Interviewer: The target is a Bro-N domain-containing protein from Bacteroidales: MKREIITIDEYGRLNMPTDTVSVWMTEAEIVELFGTTAGAVHTGIKAIFKENALHDYEVRKYVRLKNGNGADVYNLEMVVALAFRIRSQGATRLREYILRTLGAVNKRPAINILMACTHKTGGHSRQIFH

The starting minibinder is: MSEEREERRRRLERRIEELREMIRELDERLEESRDKGRRAIILRKIVSYVRQLISAVNELARV

Where do they meet?

Designer: Two binder helices cover a largely hydrophobic target patch that includes Leu76, Val80, Phe84, Leu99 and Leu102. Every structure and binding effect here is computed, not measured. Substitutions are always in the binder, and the partners they touch belong to the target.

Interviewer: Val50 rests against Val80; Leu60 has no steady partner. Does Val50→Tyr + Leu60→Ile weaken predicted binding?

Designer: Yes. Tyr50 additionally reaches Leu76 and Ile98, but binder Val57 loses Gly103. The ring may be too bulky here.

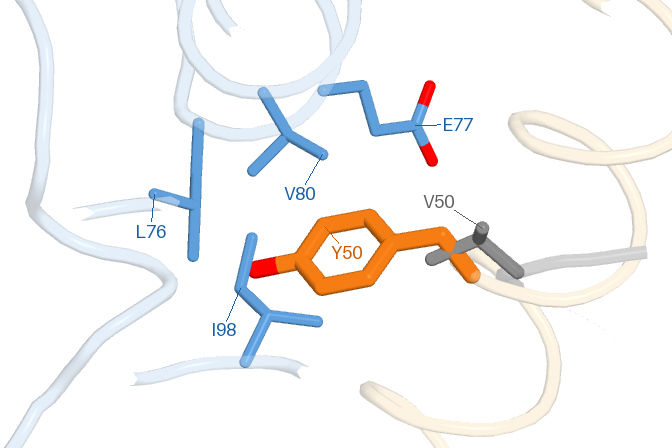
Binder Val50→Tyr (old side chain gray, new orange) with target Leu76, Val80 and Ile98 (blue). These views use one predicted model apiece and draw its polar contacts as dashes; the discussion ignores those that don't recur across predictions.

Interviewer: Arg20 touches Leu99 and hydrogen-bonds to Leu102's backbone, Ile54 touches Leu76, and Asn58 is free. Can Arg20→Ile + Ile54→Gln + Asn58→Leu out-bind the running best?

Designer: No, it is predicted to fall short. Ile20 cannot make that side-chain hydrogen bond, and polar Gln54 only grazes Leu76. Either loss could matter.

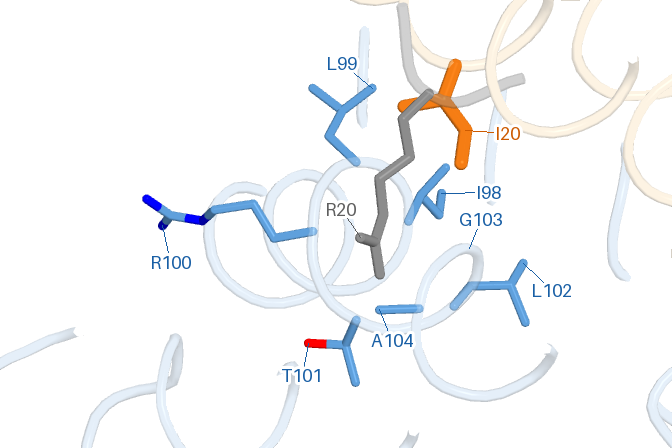
Arg20→Ile with target Leu99 and Leu102.

Interviewer: Lys36 is free; Leu53 brushes Ile98 and Leu102. Up, down or flat: predicted binding after Lys36→His + Leu53→Ile?

Designer: Flat. Ile53 settles against Leu102, apparently an equivalent hydrophobic fit.

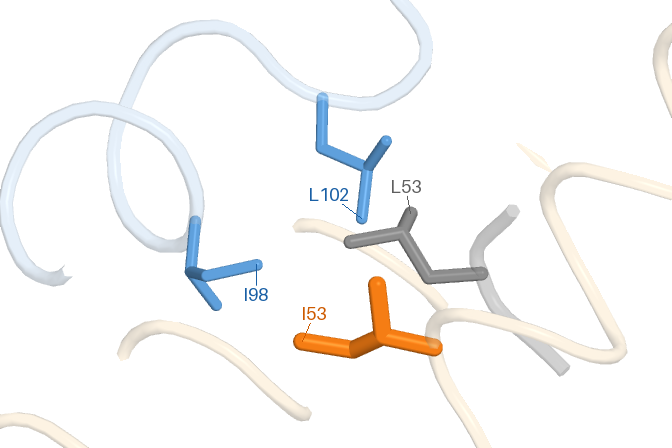
Leu53→Ile with target Ile98 and Leu102.

Interviewer: Arg24 grazes Leu99, and Ile54 covers Leu76. Does Arg24→Ala + Ile54→Ala still hold on as well?

Designer: No, less well in the prediction. The binder shifts, and Ala54 meets Leu114 and Cys117 instead. Alanine is probably too small to cover Leu76.

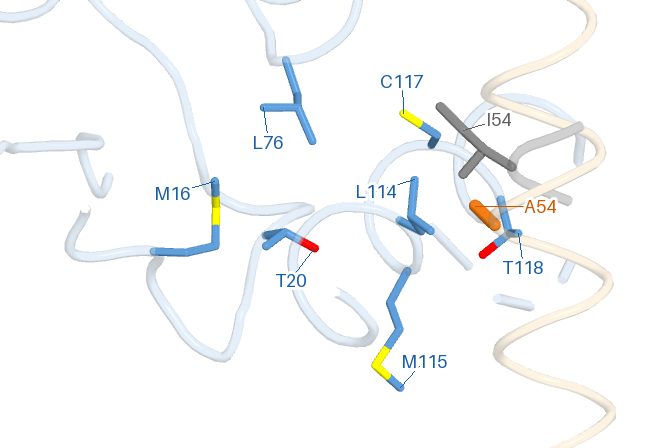
Ile54→Ala with target Leu76, Leu114 and Cys117.

Interviewer: Arg20 bonds to Leu102's backbone; Arg44 skims Ala53. Does Arg20→Asn + Arg44→Ile make a weaker binder?

Designer: Yes, predicted weaker. The pose moves, Ile44 rests on Ala53, and Asn20 bonds to Leu99's backbone, perhaps being too short to reach Leu102.

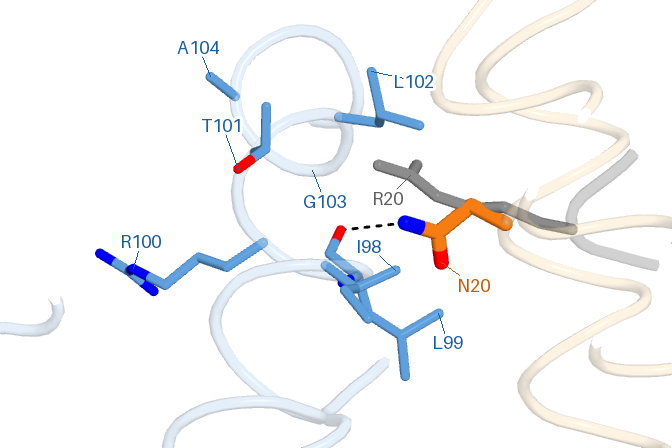
Arg20→Asn with target Leu99 and Leu102.

Interviewer: Arg24 brushes Leu99; Val57 meets Leu102 and Gly103. Can Arg24→Val + Val57→Ser beat the running best?

Designer: No, the prediction is a tie. Val24 leans on Leu99 while Ser57 keeps only Leu102, so gain and loss may cancel.

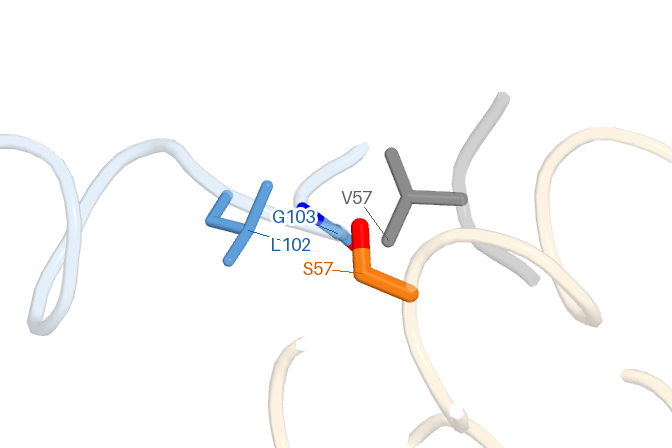
Val57→Ser with target Leu102 and Gly103.

Interviewer: Ile16 skims Leu102 and Gly103, Ile23 touches Phe84 and Leu99, and Arg51 salt-bridges Glu77. Up, down or flat after Ile16→Val + Ile23→Phe + Arg51→Tyr?

Designer: Predicted binding is far down. Tyr51 meets Leu76 but forfeits the salt bridge, Phe23 leaves Phe84, and binder Arg20 loses its backbone bond. The damage may be cumulative.

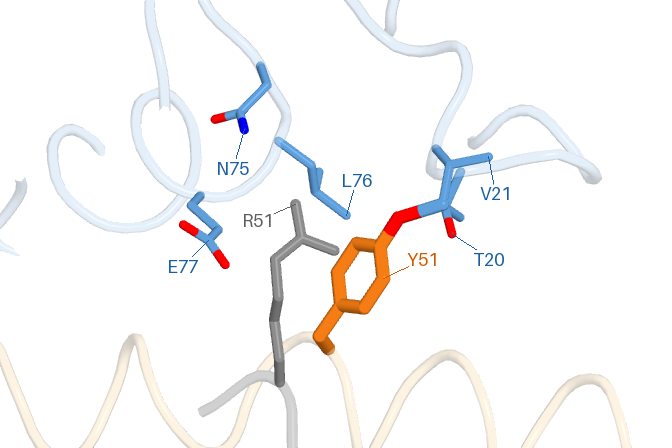
Arg51→Tyr with target Leu76 and Glu77.

Interviewer: Arg20 holds Leu99 and Leu102, Arg39 is free, and Arg44 grazes Ala53. Does Arg20→Met + Arg39→Ser + Arg44→Gln hold on as well?

Designer: No, its modelled grip is weaker. Met20 lies against Leu99 and Gly103 without hydrogen bonding, suggesting that length alone is insufficient.

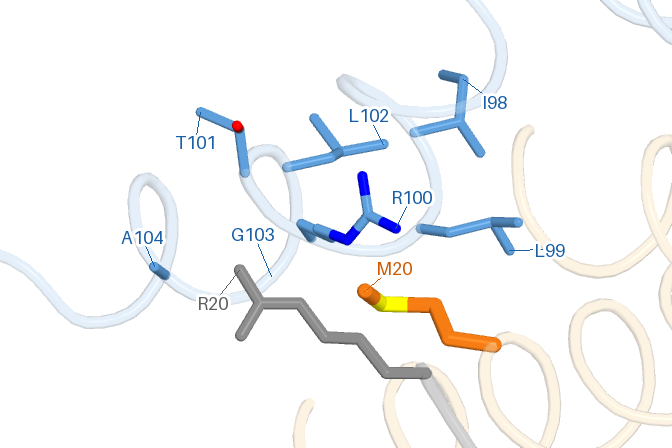
Arg20→Met with target Leu99, Leu102 and Gly103.

Interviewer: Glu13 touches Val105; Asn58 has no steady partner. Does Glu13→Gln + Asn58→Arg weaken predicted binding?

Designer: No, it strengthens it greatly, and this becomes the running best. The pose shifts and Gln13 leaves Val105. Arg58 lies against Val21 and hydrogen-bonds to Thr20's side chain and backbone. That new anchor is the likely reason, though neither substitution appears alone.

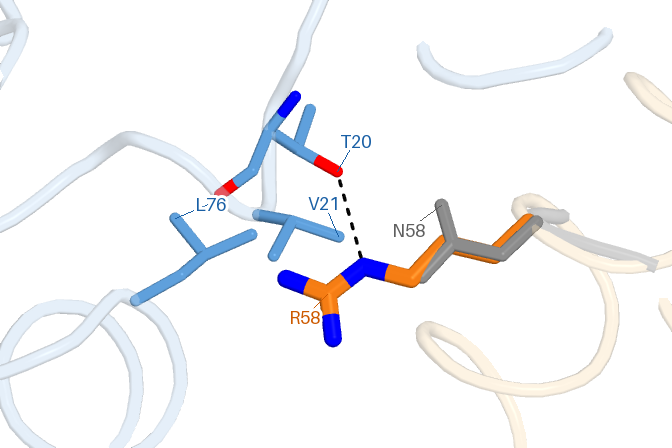
Asn58→Arg with target Thr20 and Val21, the old binder laid onto the new pose.

Interviewer: Ile23 touches Phe84 and Leu99; Ile54 now meets Leu76 and Glu77. Can Ile23→Thr + Ile54→Thr out-bind the running best?

Designer: No, it is predicted to fall far short. The binder shifts, Thr23 loses Phe84, and Thr54 only skims Leu76. Smaller, more polar side chains probably cover this greasy surface poorly.

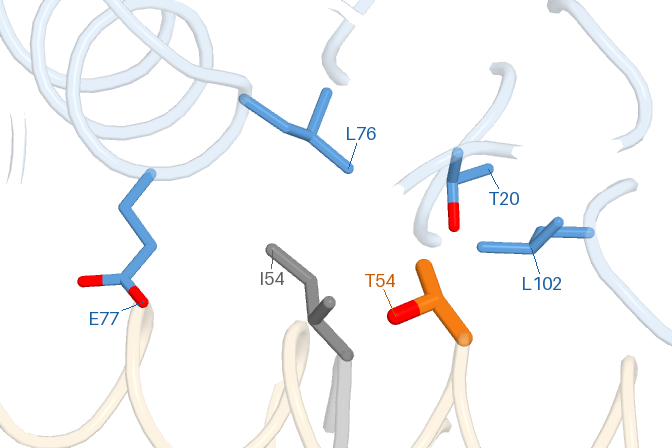
Ile54→Thr with target Leu76 and Glu77.

Interviewer: Val47 sits against Ala53, Leu54 and Ala81, Arg58 holds Thr20 and Val21, and Leu60 grazes Gly103. Up, down or flat after Val47→Ile + Arg58→Lys + Leu60→Lys?

Designer: Sharply down, by prediction. Lys58 keeps Val21 but loses the Thr20 bonds, suggesting that arginine's branched tip matters. Ile47 keeps the same partners, though it might crowd them.

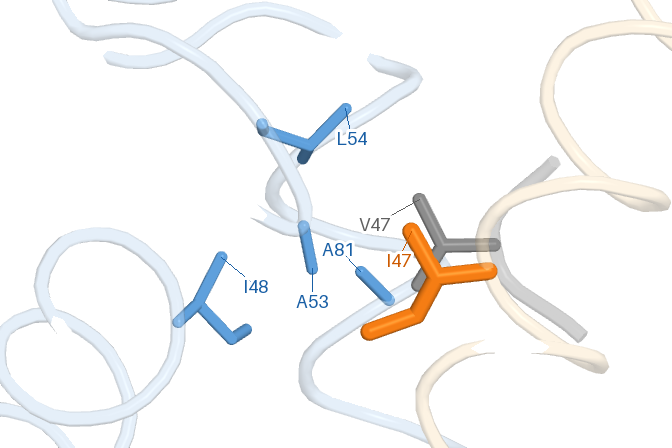
Val47→Ile with target Ala53, Leu54 and Ala81.

Interviewer: Arg20 now bonds to the backbones of Ile98, Leu99 and Leu102. Leu43 touches Phe84 and Arg85, and Arg44 holds Glu51's backbone and Ala53. Does Arg20→Lys + Leu43→Phe + Arg44→Lys hold on as well?

Designer: Yes, and even better in the prediction, making it the running best. Lys20 bonds to the Arg100 and Leu102 backbones, and Lys44 preserves the old contacts. Phe43 adds Ile48, Ala53 and Ala81, plausibly filling a pocket, although its share of the gain is not isolated.

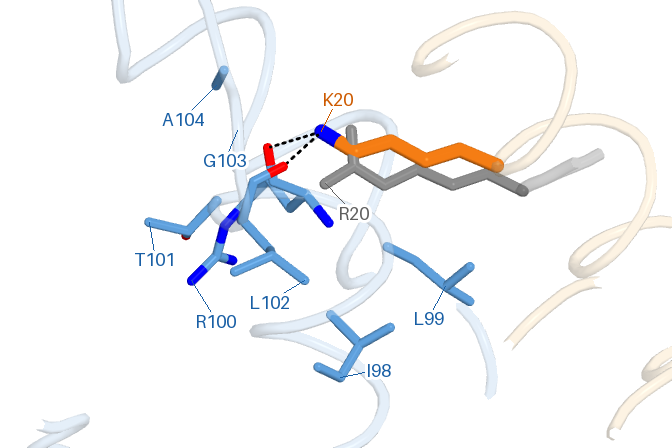
Arg20→Lys with target Leu99, Arg100 and Leu102.

Interviewer: Arg24 bonds to Leu99's backbone, Glu32 touches His124, and Val50 meets Val80 and Phe84. Does Arg24→Ile + Glu32→Met + Val50→Glu weaken binding?

Designer: No, predicted binding is about unchanged. Ile24 leans on Leu99, and Met32 loses His124. Glu50 keeps Val80 and gains a backbone hydrogen bond with Ala81, perhaps fitting through flexibility that tyrosine lacks.

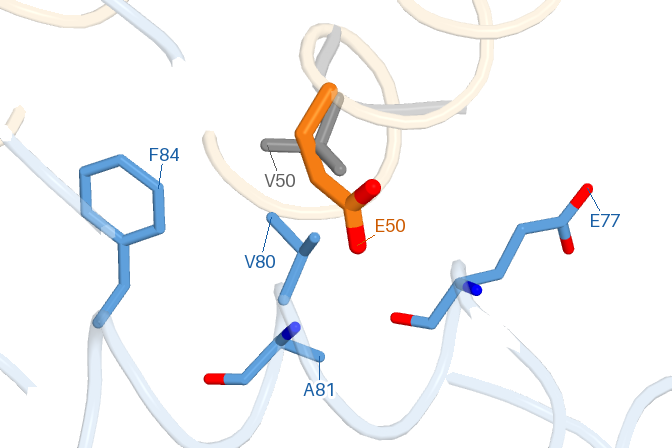
Val50→Glu with target Val80, Ala81 and Phe84.

Interviewer: Glu28 is free; Glu31 brushes Ser125. Can Glu28→Arg + Glu31→Val beat the running best?

Designer: No, they tie in the prediction. Val31 merely grazes Arg87, and both positions seem peripheral.

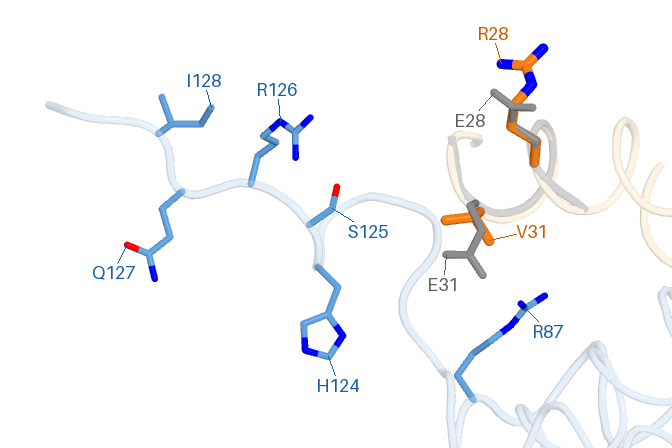
Glu31→Val and Glu28→Arg with target Arg87 and Ser125.

Interviewer: Glu21 is free, and Glu31 skims Ser125. Up, down or flat: predicted binding after Glu21→Arg + Glu31→Phe?

Designer: Flat. Neither finds a steady partner, which probably explains it.

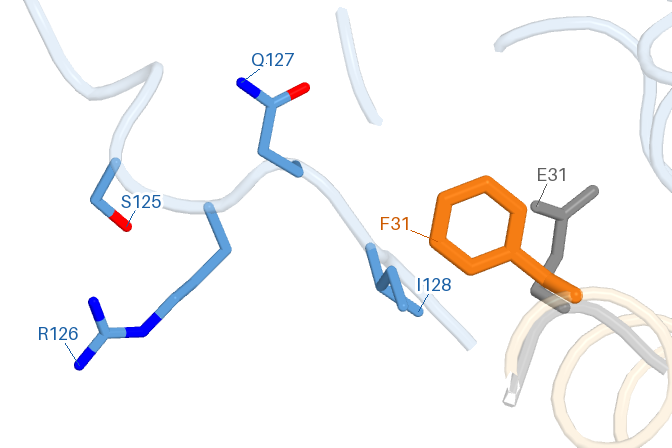
Glu31→Phe with target Ser125.

Interviewer: Lys20 bonds to Arg100 and Leu102, Ala40 grazes Glu51, and Val47 meets Ala53, Leu54 and Ala81. Does Lys20→Trp + Ala40→Asn + Val47→Ile hold on as well?

Designer: No, its predicted hold is much weaker. Trp20 keeps Leu99 but drops both backbone bonds. Binder Phe43 also loses Ala53 and Ala81, possibly displaced by the larger Ile47.

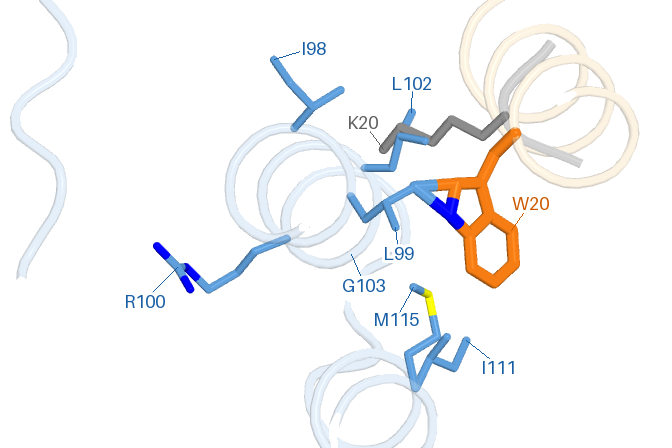
Lys20→Trp with target Leu99, Arg100 and Leu102.

Interviewer: Arg29 and Arg39 are free; Glu31 brushes Ser125. Does Arg29→Glu + Glu31→Ala + Arg39→Lys weaken predicted binding?

Designer: No, it stays about level. None makes steady contact, so their charges likely matter little.

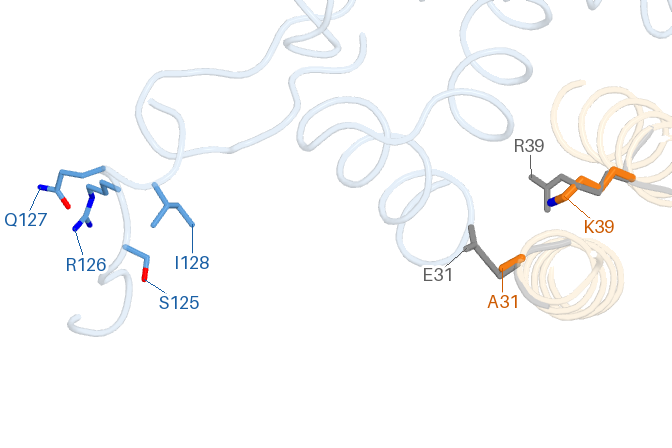
Glu31→Ala and Arg39→Lys with target Ser125.

Interviewer: Which design is best overall?

Designer: The one carrying Glu13→Gln + Arg20→Lys + Leu43→Phe + Arg44→Lys + Asn58→Arg. It is predicted to bind far better than the start, with a confidently modelled interface: MSEEREERRRRLQRRIEELKEMIRELDERLEESRDKGRRAIIFKKIVSYVRQLISAVRELARV

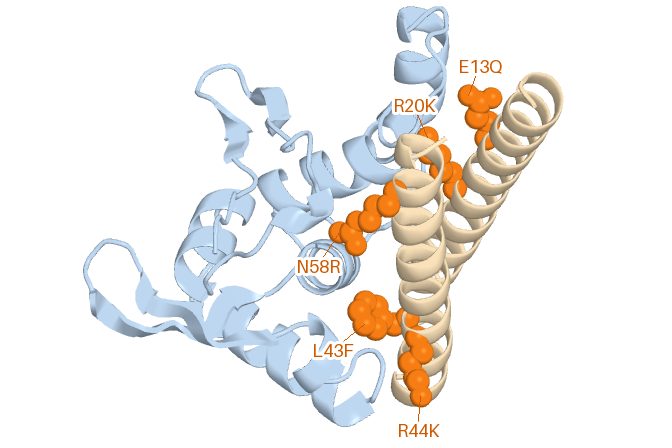
The final complex, target pale blue and binder pale orange, with changed side chains as orange spheres.

Interviewer: What does this target want from a binder?

Designer: The predictions favor a hydrophobic center with long polar anchors around it. In the center, binder Ile23 covers Phe84 and Leu99, Ile54 covers Leu76, and Phe43 and compact Val47 share the surface around Ala53 and Ala81. Around them, binder Lys20 or Arg20 reaches Leu102's backbone, Lys44 or Arg44 reaches Glu51's backbone, Arg51 pairs with Glu58 and Glu77, and Arg58 holds Thr20. Binder positions 21, 28, 29 and 31 appear tolerant.

Since the substitutions came in groups, individual blame is uncertain. Still, the predictions argue against uncharged residues at binder position 20, smaller or polar ones at 54, threonine or phenylalanine at 23, isoleucine at 47, tyrosine at 50 or 51, and lysine at 58.